The binder covers a patch of helices and adjoining loops on Csx20, a CRISPR-associated protein from Polaribacter, where hydrophobic side chains lie among charged ones. The binder is an antibody Fv. All structures and binding outcomes here are computed rather than measured.

Target sequence: MKKKVFVLFSHNLVEDQIVELKTTYKVTDIVRLPVELQNLWGNIPPEPKDIVAIIAPIKKWLIAEASISDFVIVQGDFGVTFNIINWCLEQDFIPIYATSKRVHEEEYLPDGSIKISKNFKHVQFRKYQK

Starting design: VH: EVQLQESGPSLVKPSQTLSLTCSVTGDSVSRYRWSWIRKFPGNKLEYMGYITGRGRTEYHPSLKSRISITRDTSKNQYYLQLNSVTTEDTATYYCASTPQDVWGAGTTVTVSS VL: DIVLTQSPATLSVTPGDSVSLSCRASQSVQFFLHWYQQKSHESPRLLIKYAKQLLSGIPSRFSGSGSGTDFTLSINSVETEDFGMYFCQQLYSFPFTFGGGTKLEIK

Structure prediction before any mutation:
């Protein structure tokens, strides 16, 4: 009945992403990391060779808050992301990620010159596949 | 919304088995972790154990030899069995979702001759 | 087992007073600590998750602080409906033990 999505993501979700989660994925609650865990997610220390103990609090929180078949957006440090994706699959959580496409935008400046910018636009969420 | 209701006997004799039922409505018993918690006379709370959506259990070490938590997904219920009770098992027993904020109303069980 | 020690055991106050209730853990529980209120003849009610997260529908006069081993529940300007028992619970390591409780009573 209730479907949640847990957000392990370094950016705020944009409107297009929120709409997709609520309409296509039928989520009722979008759950952000507690501030302590958000800080950890954004600042995985680079010096330790072993990350397992470092990210254990994130897994404790997900076990406590998530239910079977809830979604988890997982995008961050490559090693931590890989570890958490595999762990989510073992817990019957559904790990997903946002896809985007490059958009080239041209801005005509008052002096007649052109500024070219590269931006990313949300396309969809996709399940991680084996 | 998830709702929990305990049912079972209010009086059990020493050495018998205490059996309680928690009826779950509003969601599947397969989705959450489900706990049994008891409150002794004198307001001491004890976390007895839990069962997961996959049926895995973990029990308080002091109860491990005589406790069993099980579930029936077809009835959307989960159960407490506590063997060989003594008067020290007299308490109010609660079912609760963990770590959700949902608790049953509680059922008081007296163990007495 | 992780032991949670709550103090004081009883706190007698007049409505309008501000109070702080202490919970100490025998070892670090990081931020995995919850606070509950239990009034007479009611089941426990979760007030605060993870040391500081106030649940929806709980009055803003309640707040939580602390991490590691020392935690505090604060009630700013106690109201008559706030009297009752308060328990902390750690969810860091099984068994998920409770504190002995603090009774908040009218003076």
């Amino acid at each position: 009945m209730k479907k949640k999505v847990f957000v392990l993501f370094s950016h705020n979700l944009v409107e297009d992403q929120i709409v997709e989660l609520k309409t296509t994925y039928k989520v009722t609650d979008i759950v952000r990391l507690p501030v302590e865990l958000q800080n950890l997610w954004g600042n995985i220390p680079p010096e330790p060779k072993d990350i397992v103990a470092i990210i254990a609090p994130i897994k404790k929180w997900l076990i406590a808050e998530a239910s079977i078949s809830d979604f988890v957006i997982v995008q961050g440090d490559f090693g931590v992301t890989f570890n958490i994706i595999n762990w989510c699959l073992e817990q019957d959580f559904i790990p997903i990620y946002a896809t985007s496409k490059r958009v080239h935008e041209e801005e005509y400046l008052p002096d007649g010159s052109i500024k070219i910018s590269k931006n990313f636009k949300h396309v969809q969420f996709r399940k991680y596949q084996k | 919304e998830v709702q929990l209701q305990e049912s079972g006997p209010s009086l059990v004799k020493p050495s018998q088995t205490l059996s309680l039922t928690c009826s779950v409505t509003g969601d599947s018993v397969s989705r959450y972790r489900w706990s049994w918690i008891r409150k002794f006379p004198g307001n001491k709370l004890e976390y007895m154990g839990y069962i997961t959506g996959r049926g895995r259990t973990e029990y308080h070490p002091s109860l491990k030899s005589r406790i069993s938590i099980t579930r029936d997904t077809s009835k959307n219920q989960y159960y407490l069995q506590l063997n060989s009770v003594t008067t020290e098992d007299t308490a109010t027993y609660y079912c609760a979702s963990t770590p959700q904020d949902v608790w049953g109303a509680g059922t008081t069980v007296t163990v007495s001759s | 087992d992780i032991v949670l020690t709550q103090s004081p055991a009883t706190l007698s106050v007049t409505p309008g007073d501000s109070v702080s209730l202490s919970c100490r853990a025998s070892q670090s529980v990081q931020f995995f600590l919850h606070w509950y209120q239990q009034k007479s003849h009611e089941s426990p009610r979760l007030l605060i998750k993870y040391a500081k997260q106030l649940l929806s529908g709980i009055p803003s006069r309640f707040s939580g602080s602390g991490s590691g081993t020392d935690f505090t529940l604060s009630i700013n300007s106690v109201e008559t409906e706030d009297f009752g028992m308060y328990f902390c619970q750690q969810l860091y390591s099984f068994p998920f033990t409770f504190g002995g409780g603090t009774k908040l009573e009218i003076k």

Binder residues are marked VH or VL and numbered sequentially along each chain, not by an antibody scheme. Unmarked residues belong to the target. Each variant is made from, and compared with, the best design so far.

## Variant 1

VH R33L and VH G53V replace CDR-H1 and CDR-H2 residues that graze Ile63 and Ile68, respectively. VL K52Y removes a CDR-L2 salt bridge to Glu36. The computed verdict: probably a much worse binder.

The variant cannot be placed reliably on the target. Losing the charge pair may matter, as may adding bulk at a glycine, but the effects cannot be separated.

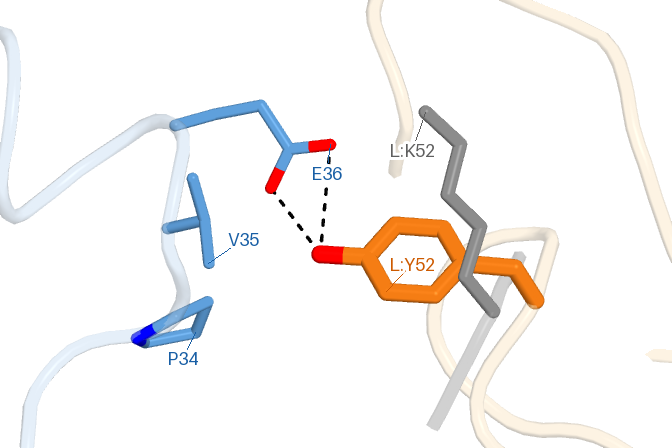
VL K52Y near Pro34, Val35 and Glu36, with the old side chain gray, the new one orange and target residues blue. Only one of the repeated predictions is pictured each time, with dashes for its possible hydrogen bonds; the text counts only contacts that most of the models share.

## Variant 2

VH Y32H changes a CDR-H1 ring resting against Ser67, and VH T98Q a CDR-H3 residue that skims Ala64. The model's output is improved binding, and both substitutions are carried forward.

VH His32 keeps the packing and adds a hydrogen bond to Ser67, while VH Gln98 still only skims Ala64. An imidazole suits a small polar partner, so the new bond is a plausible, though unisolated, cause.

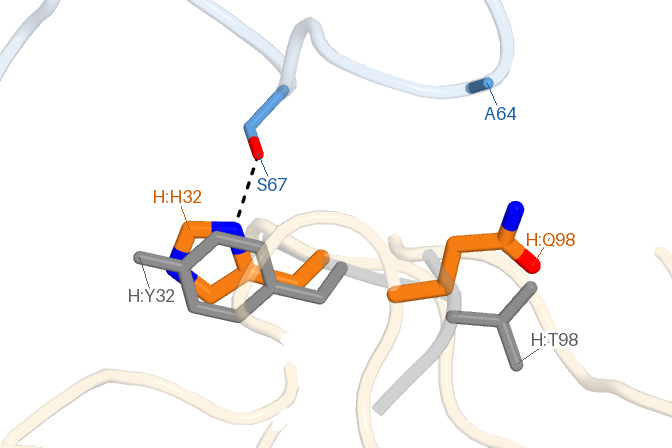
VH Y32H and VH T98Q with Ala64 and Ser67.

## Variant 3

VH P99Q replaces a CDR-H3 proline lying against Glu65. VL Q30E alters a CDR-L1 residue that brushes Pro57. This variant is expected to bind on par with the best design so far, and is not kept.

VH Gln99 retains the Glu65 contact and hydrogen-bonds through its backbone to Lys4, and also to the backbones of Ile63 and Ala66. VL Glu30 remains peripheral, and VH Arg33 loses its packing against Ile63. That loss, or giving up proline's rigidity, may offset the new bonds.

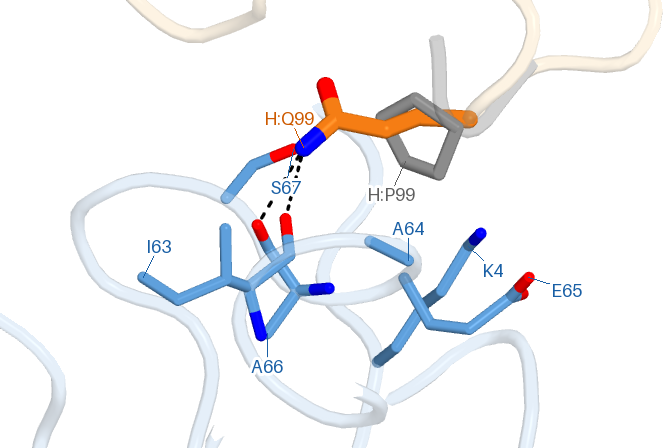
VH P99Q with Lys4 and the stretch from Ile63 to Ser67.

## Variant 4

VH Arg54 in CDR-H2 initially bonds to Glu90 and Asp92, but by now merely leans on Asp92. VL Phe31 in CDR-L1 covers Pro34, Glu36 and Leu37. As for VH R54Q with VL F31I, the binder ends up binding better in the prediction, and both are retained.

VH Gln54 nestles against Ile68, Gln91 and Asp92, hydrogen-bonding to Asp92 and the Glu90 backbone. VL Ile31 keeps the same partners as the ring. The shorter amide may fit this polar corner more closely, though either substitution could contribute.

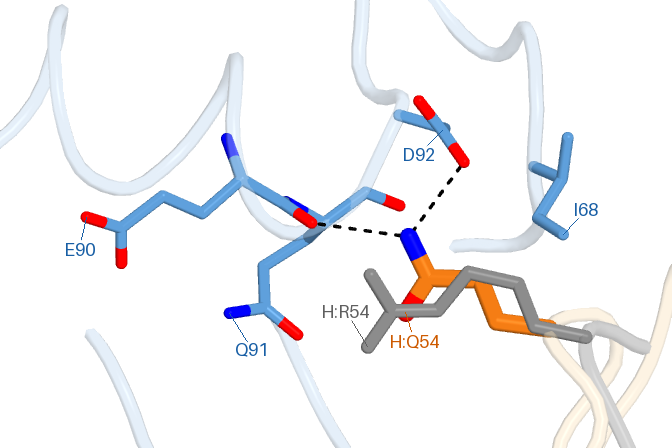
VH R54Q with Ile68, Glu90, Gln91 and Asp92.

## Variant 5

VH R56F removes a CDR-H2 hydrogen bond to Gln91. VL F32S replaces the CDR-L1 ring that sits against Pro57, Lys60 and Trp61. The pair leaves the Fv a far weaker predicted binder.

No dependable binding geometry emerges. Serine probably cannot cover the nonpolar surface of proline, tryptophan and the lysine stem, and phenylalanine cannot replace the arginine's hydrogen bond.

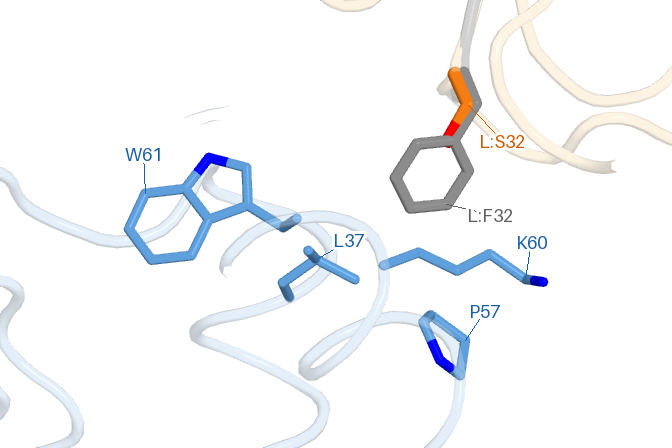
VL F32S, laid onto the earlier design's pose, with Leu37, Pro57, Lys60 and Trp61.

## Variant 6

VH R33V shortens a side chain lying against Ile63, while VL F32L puts an aliphatic group in place of the ring on Pro57, Lys60 and Trp61. Our model suggests that this greatly hinders recognition of the target.

VL Leu32 holds only Lys60, VH Val33 hardly reaches Ile63, and VH Pro99 loses Glu65. VH Arg31 gains contact with Ser67 and VL Gln30 with Pro57, apparently without compensating. Hydrophobicity alone seems insufficient at VL 32.

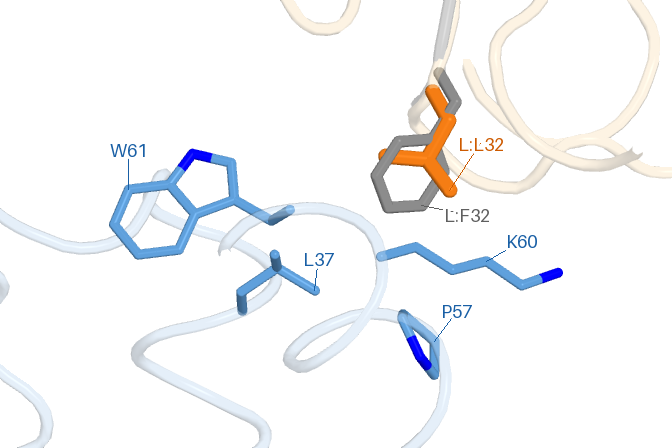
VL F32L with Leu37, Pro57, Lys60 and Trp61.

## Variant 7

VL I31V trims the side chain on Pro34, Glu36 and Leu37, and VL F32N makes its neighbor on Pro57, Lys60 and Trp61 small and polar. The prediction reads: probably a much worse binder.

The modelled complex is too uncertain to yield contacts. Shrinking adjacent side chains likely strips away much of CDR-L1's hydrophobic packing.

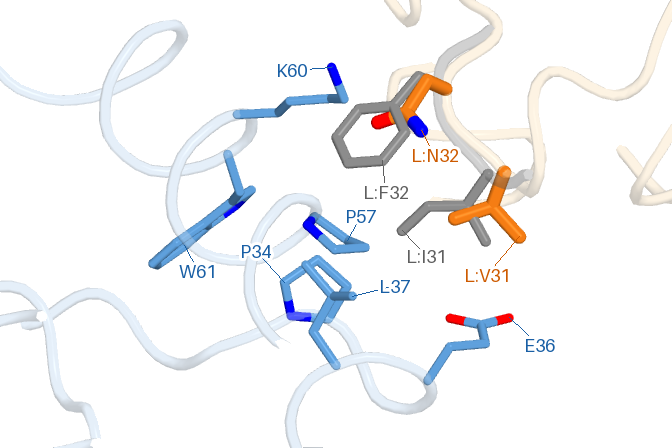
VL F32N and VL I31V, laid onto the earlier design's pose, with Pro34, Glu36, Leu37, Pro57, Lys60 and Trp61.

## Variant 8

VH Arg31 in CDR-H1 touches Met1, hydrogen-bonds to the Lys2 and Ile68 backbones, and forms a salt bridge with Asp70. VH R31K comes with VH G53Y, beside Ile68, and VL F32Y, at the ring on Pro57, Lys60 and Trp61. The model returns severely impaired binding.

No trustworthy pose is found. Lysine keeps the charge but lacks the guanidinium's spread of hydrogen-bond donors, and either tyrosine might crowd the interface. The cause remains open.

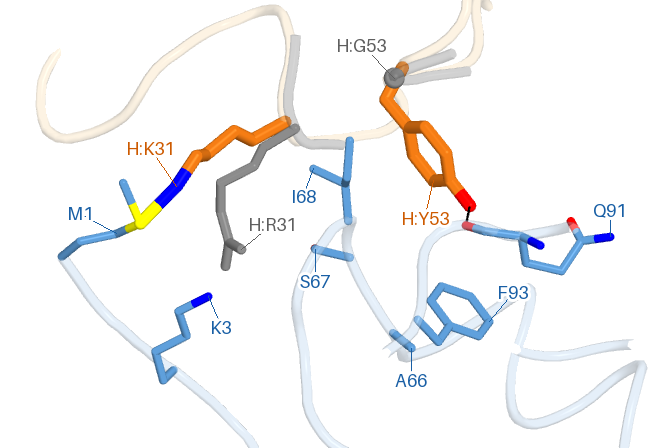
VH R31K and VH G53Y with nearby target residues, including Met1, Lys3, Ser67, Ile68 and Gln91.

## Variant 9

VH R33K changes the residue against Ile63. VH Q54R restores arginine where glutamine contacts Ile68 and Gln91 and bonds to Glu90 and Asp92. Predicted binding is level with the best design so far, which stays in place.

VH Lys33 hydrogen-bonds to the Ile63 backbone. VH Arg54 keeps Ile68 and forms a salt bridge with Asp92, but lets go of Glu90 and Gln91. These may be even trades, which cautions against crediting glutamine alone for variant 4.

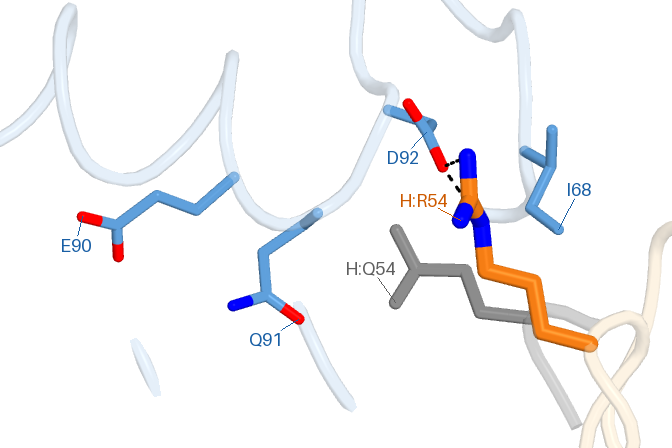
VH Q54R with Ile68, Glu90, Gln91 and Asp92.

## Variant 10

VH T52N in CDR-H2, with VL L91I and VL S93E in CDR-L3, changes residues that have no persistent target contact. With these, the binder ends up with better computed binding, and all three are carried forward.

VL Ile91 now lightly touches Lys60 and Ala64, while VH Asn52 and VL Glu93 still make no steady contact. The contacts do not really explain the gain.

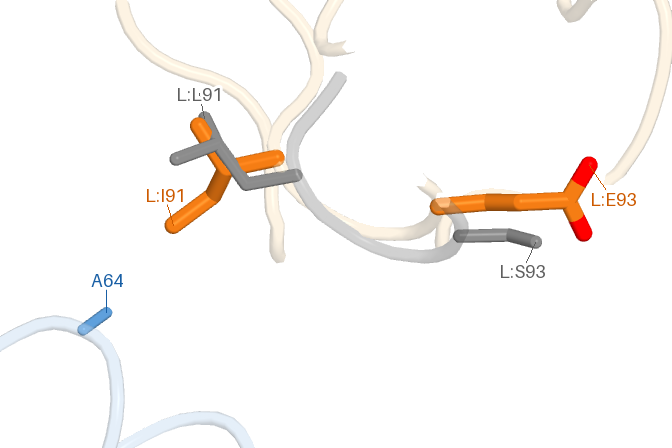
VL L91I and VL S93E with Ala64.

## Variant 11

VH Q54K replaces the amide that touches Ile68 and Gln91 and bonds to Glu90 and Asp92. VL I31Y enlarges the residue on Pro34, Glu36 and Leu37. Together they leave a much weaker binder in the model.

VH Lys54 bonds to the Glu90 backbone and pairs with Asp92, but loses Ile68 and Gln91. VL Tyr31 retains only Glu36. Since arginine and phenylalanine are tolerated at these respective positions, lost packing is a likelier explanation than positive charge or aromaticity itself.

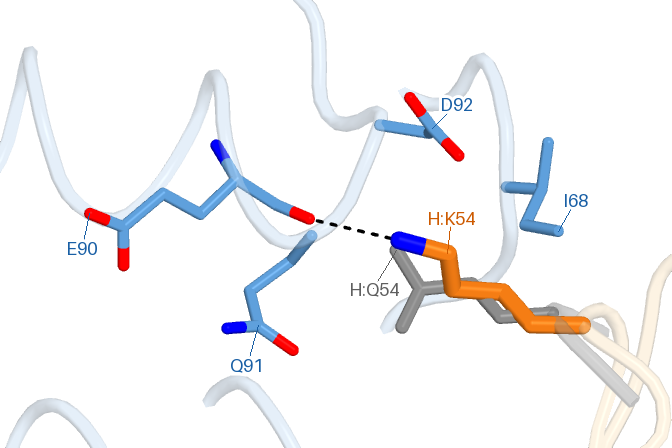
VH Q54K with Ile68, Glu90, Gln91 and Asp92.

## Variant 12

VH D27G alters a CDR-H1 residue with no lasting target contact, and VL F32L again replaces the ring on Pro57, Lys60 and Trp61. Our model suggests that the pair hinders recognition, and it is set aside.

VH Gly27 stays clear of the target. As in variant 6, VL Leu32 keeps only Lys60, while VH Arg31 picks up Ser67 and VL Gln30 picks up Pro57. The repeat strengthens the case for phenylalanine, although the glycine could also loosen its own loop.

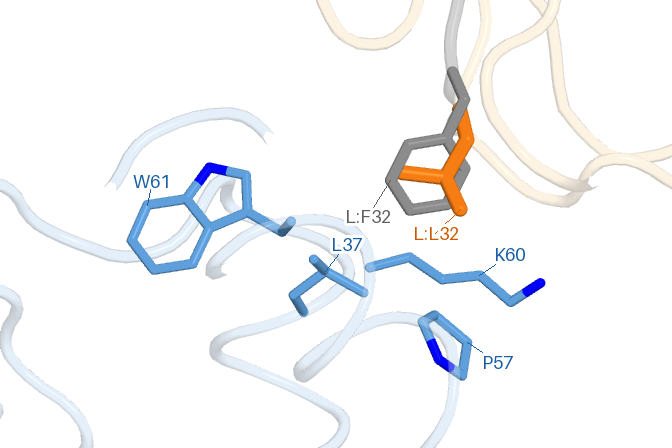
VL F32L beside Leu37, Pro57, Lys60 and Trp61.

## Variant 13

VH R31F replaces the arginine engaging Met1, Lys2, Ile68 and Asp70, and VH R33I one that skims Ile63 and Ala64. VL Y92I changes a CDR-L3 residue that lies against Lys60 and bonds to it through its own backbone. By computation, this is probably a far worse binder.

The Fv finds no convincing placement. Phenylalanine can supply neither the salt bridge nor the side-chain hydrogen bonds of VH Arg31, a plausible cost alongside the other changes.

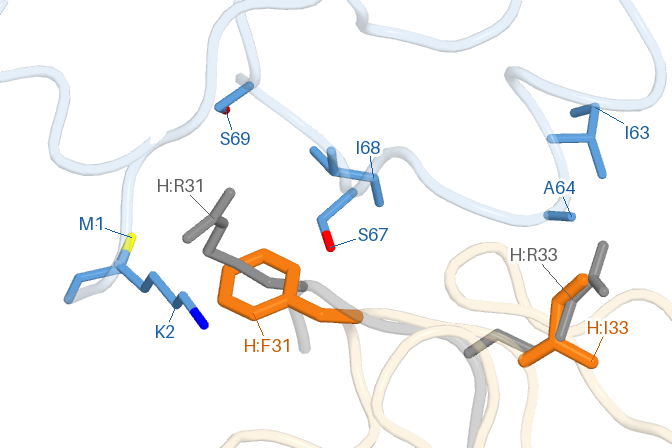
VH R31F and VH R33I with Met1, Lys2, Ile63, Ala64 and Ser67 to Ser69.

## Variant 14

VH S30Y in CDR-H1 and VH G53V enlarge residues that graze Ile68. VL Q30V changes one that brushes Pro57. The model indicates strongly impaired binding.

VH Tyr30 settles against Ile68, VH Val53 only grazes it, VL Val30 loses steady contact, and VH Arg31 gains Ser67. Meanwhile, the unchanged VH Gln54 loses Gln91 and its bonds to Glu90 and Asp92. Added bulk near Ile68 may displace CDR-H2.

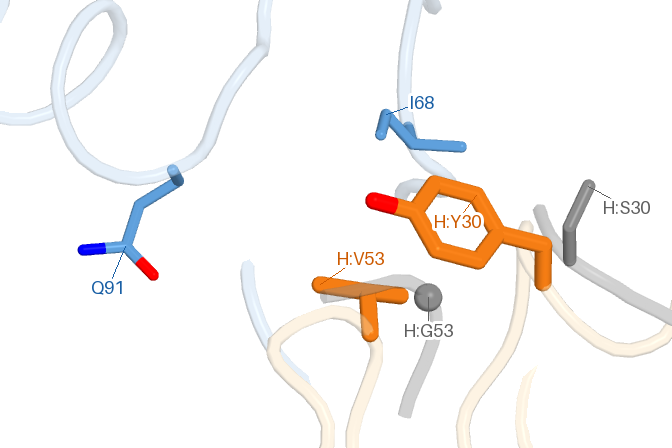
VH S30Y and VH G53V with Ile68 and Gln91.

## Variant 15

VH R31D reverses the charge of the residue engaging Met1, Lys2, Ile68 and Asp70. VL I31F restores the ring at Pro34, Glu36 and Leu37. VL Y50F removes the hydroxyl from a CDR-L2 residue that touches Pro34 and Trp61 and hydrogen-bonds to Glu65. The variant is expected to bind far more weakly than the best design so far.

VH Asp31 keeps only Met1, and VH His32 loses its packing against Ser67. VL Phe31 misses Pro34. VL Phe50 touches Trp61, Ala64 and Glu65, without the hydrogen bond. Repulsion from Asp70 probably compounds these losses.

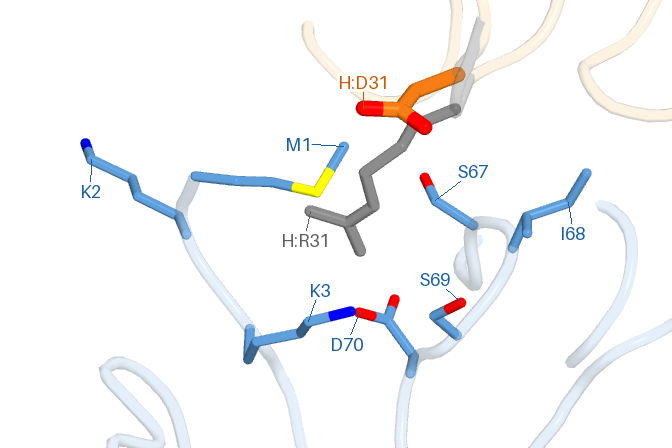
VH R31D with Met1 to Lys3 and Ser67 to Asp70.

## Variant 16

VH R33S shortens the residue skimming Ile63 and Ala64. VL Y50H shrinks the ring that lies against Pro34, Trp61 and Glu65 and bonds to the last. With this pair, the binder ends up worse in predicted binding, and neither substitution is kept.

VH Ser33 has no steady contact. VL His50 preserves the Trp61 contact and the Glu65 hydrogen bond but no longer packs against Pro34 or Glu65, though VL Lys49 now leans on Glu65. Tyrosine's breadth may matter as well as its hydroxyl.

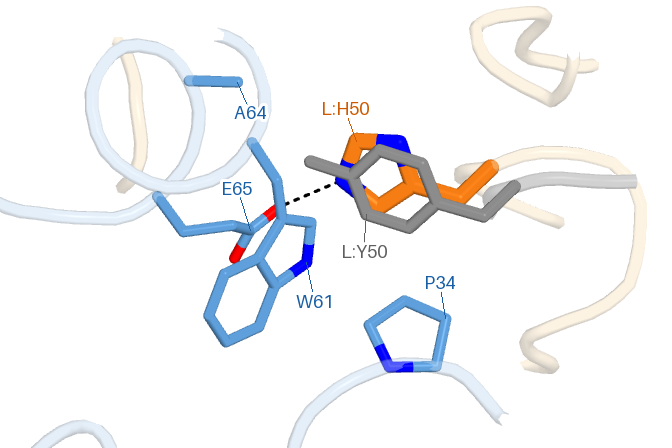
VL Y50H with Pro34, Trp61, Ala64 and Glu65.

## The final design

The best design overall is variant 10, carrying VH Y32H, T52N, R54Q and T98Q with VL F31I, L91I and S93E. It is predicted to bind far better than the start, with a confidently modelled interface.

Final sequence: VH: EVQLQESGPSLVKPSQTLSLTCSVTGDSVSRHRWSWIRKFPGNKLEYMGYINGQGRTEYHPSLKSRISITRDTSKNQYYLQLNSVTTEDTATYYCASQPQDVWGAGTTVTVSS VL: DIVLTQSPATLSVTPGDSVSLSCRASQSVQIFLHWYQQKSHESPRLLIKYAKQLLSGIPSRFSGSGSGTDFTLSINSVETEDFGMYFCQQIYEFPFTFGGGTKLEIK

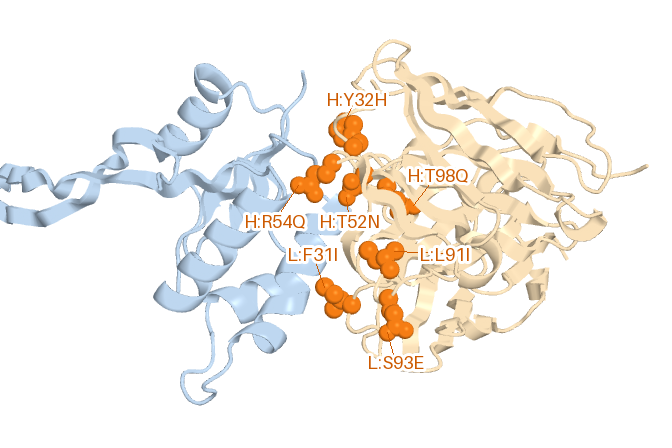
The final complex, with the target pale blue, the binder pale orange and side chains that differ from the start as orange spheres.

## What this target wants

Substitutions always come in groups here, so single-position preferences are inferences. On the helical face, the predictions favor phenylalanine at VL 32 for Pro57, Lys60 and Trp61, and isoleucine at VL 31 for Pro34, Glu36 and Leu37. Tyrosine at VL 50 offers both packing and a hydrogen bond to Glu65. VL Lys49, in the framework, and VL Lys52 pair with Glu65 and Glu36, while VL Tyr92 holds Lys60 and VH Pro99 rests on Glu65.

Around the loops, the predictions favor arginine at VH 31 for Asp70 and nearby backbone groups, histidine at VH 32 for Ser67, and glutamine or possibly arginine at VH 54 for Ile68 and Asp92. A long basic residue seems to suit VH 33.

The changes to avoid, by these predictions, are replacing VH Arg31 or VL Phe32, enlarging VH Gly53, and weakening the packing of VL 31 or VL 50. A new contact offers little if it costs the established ones beside it.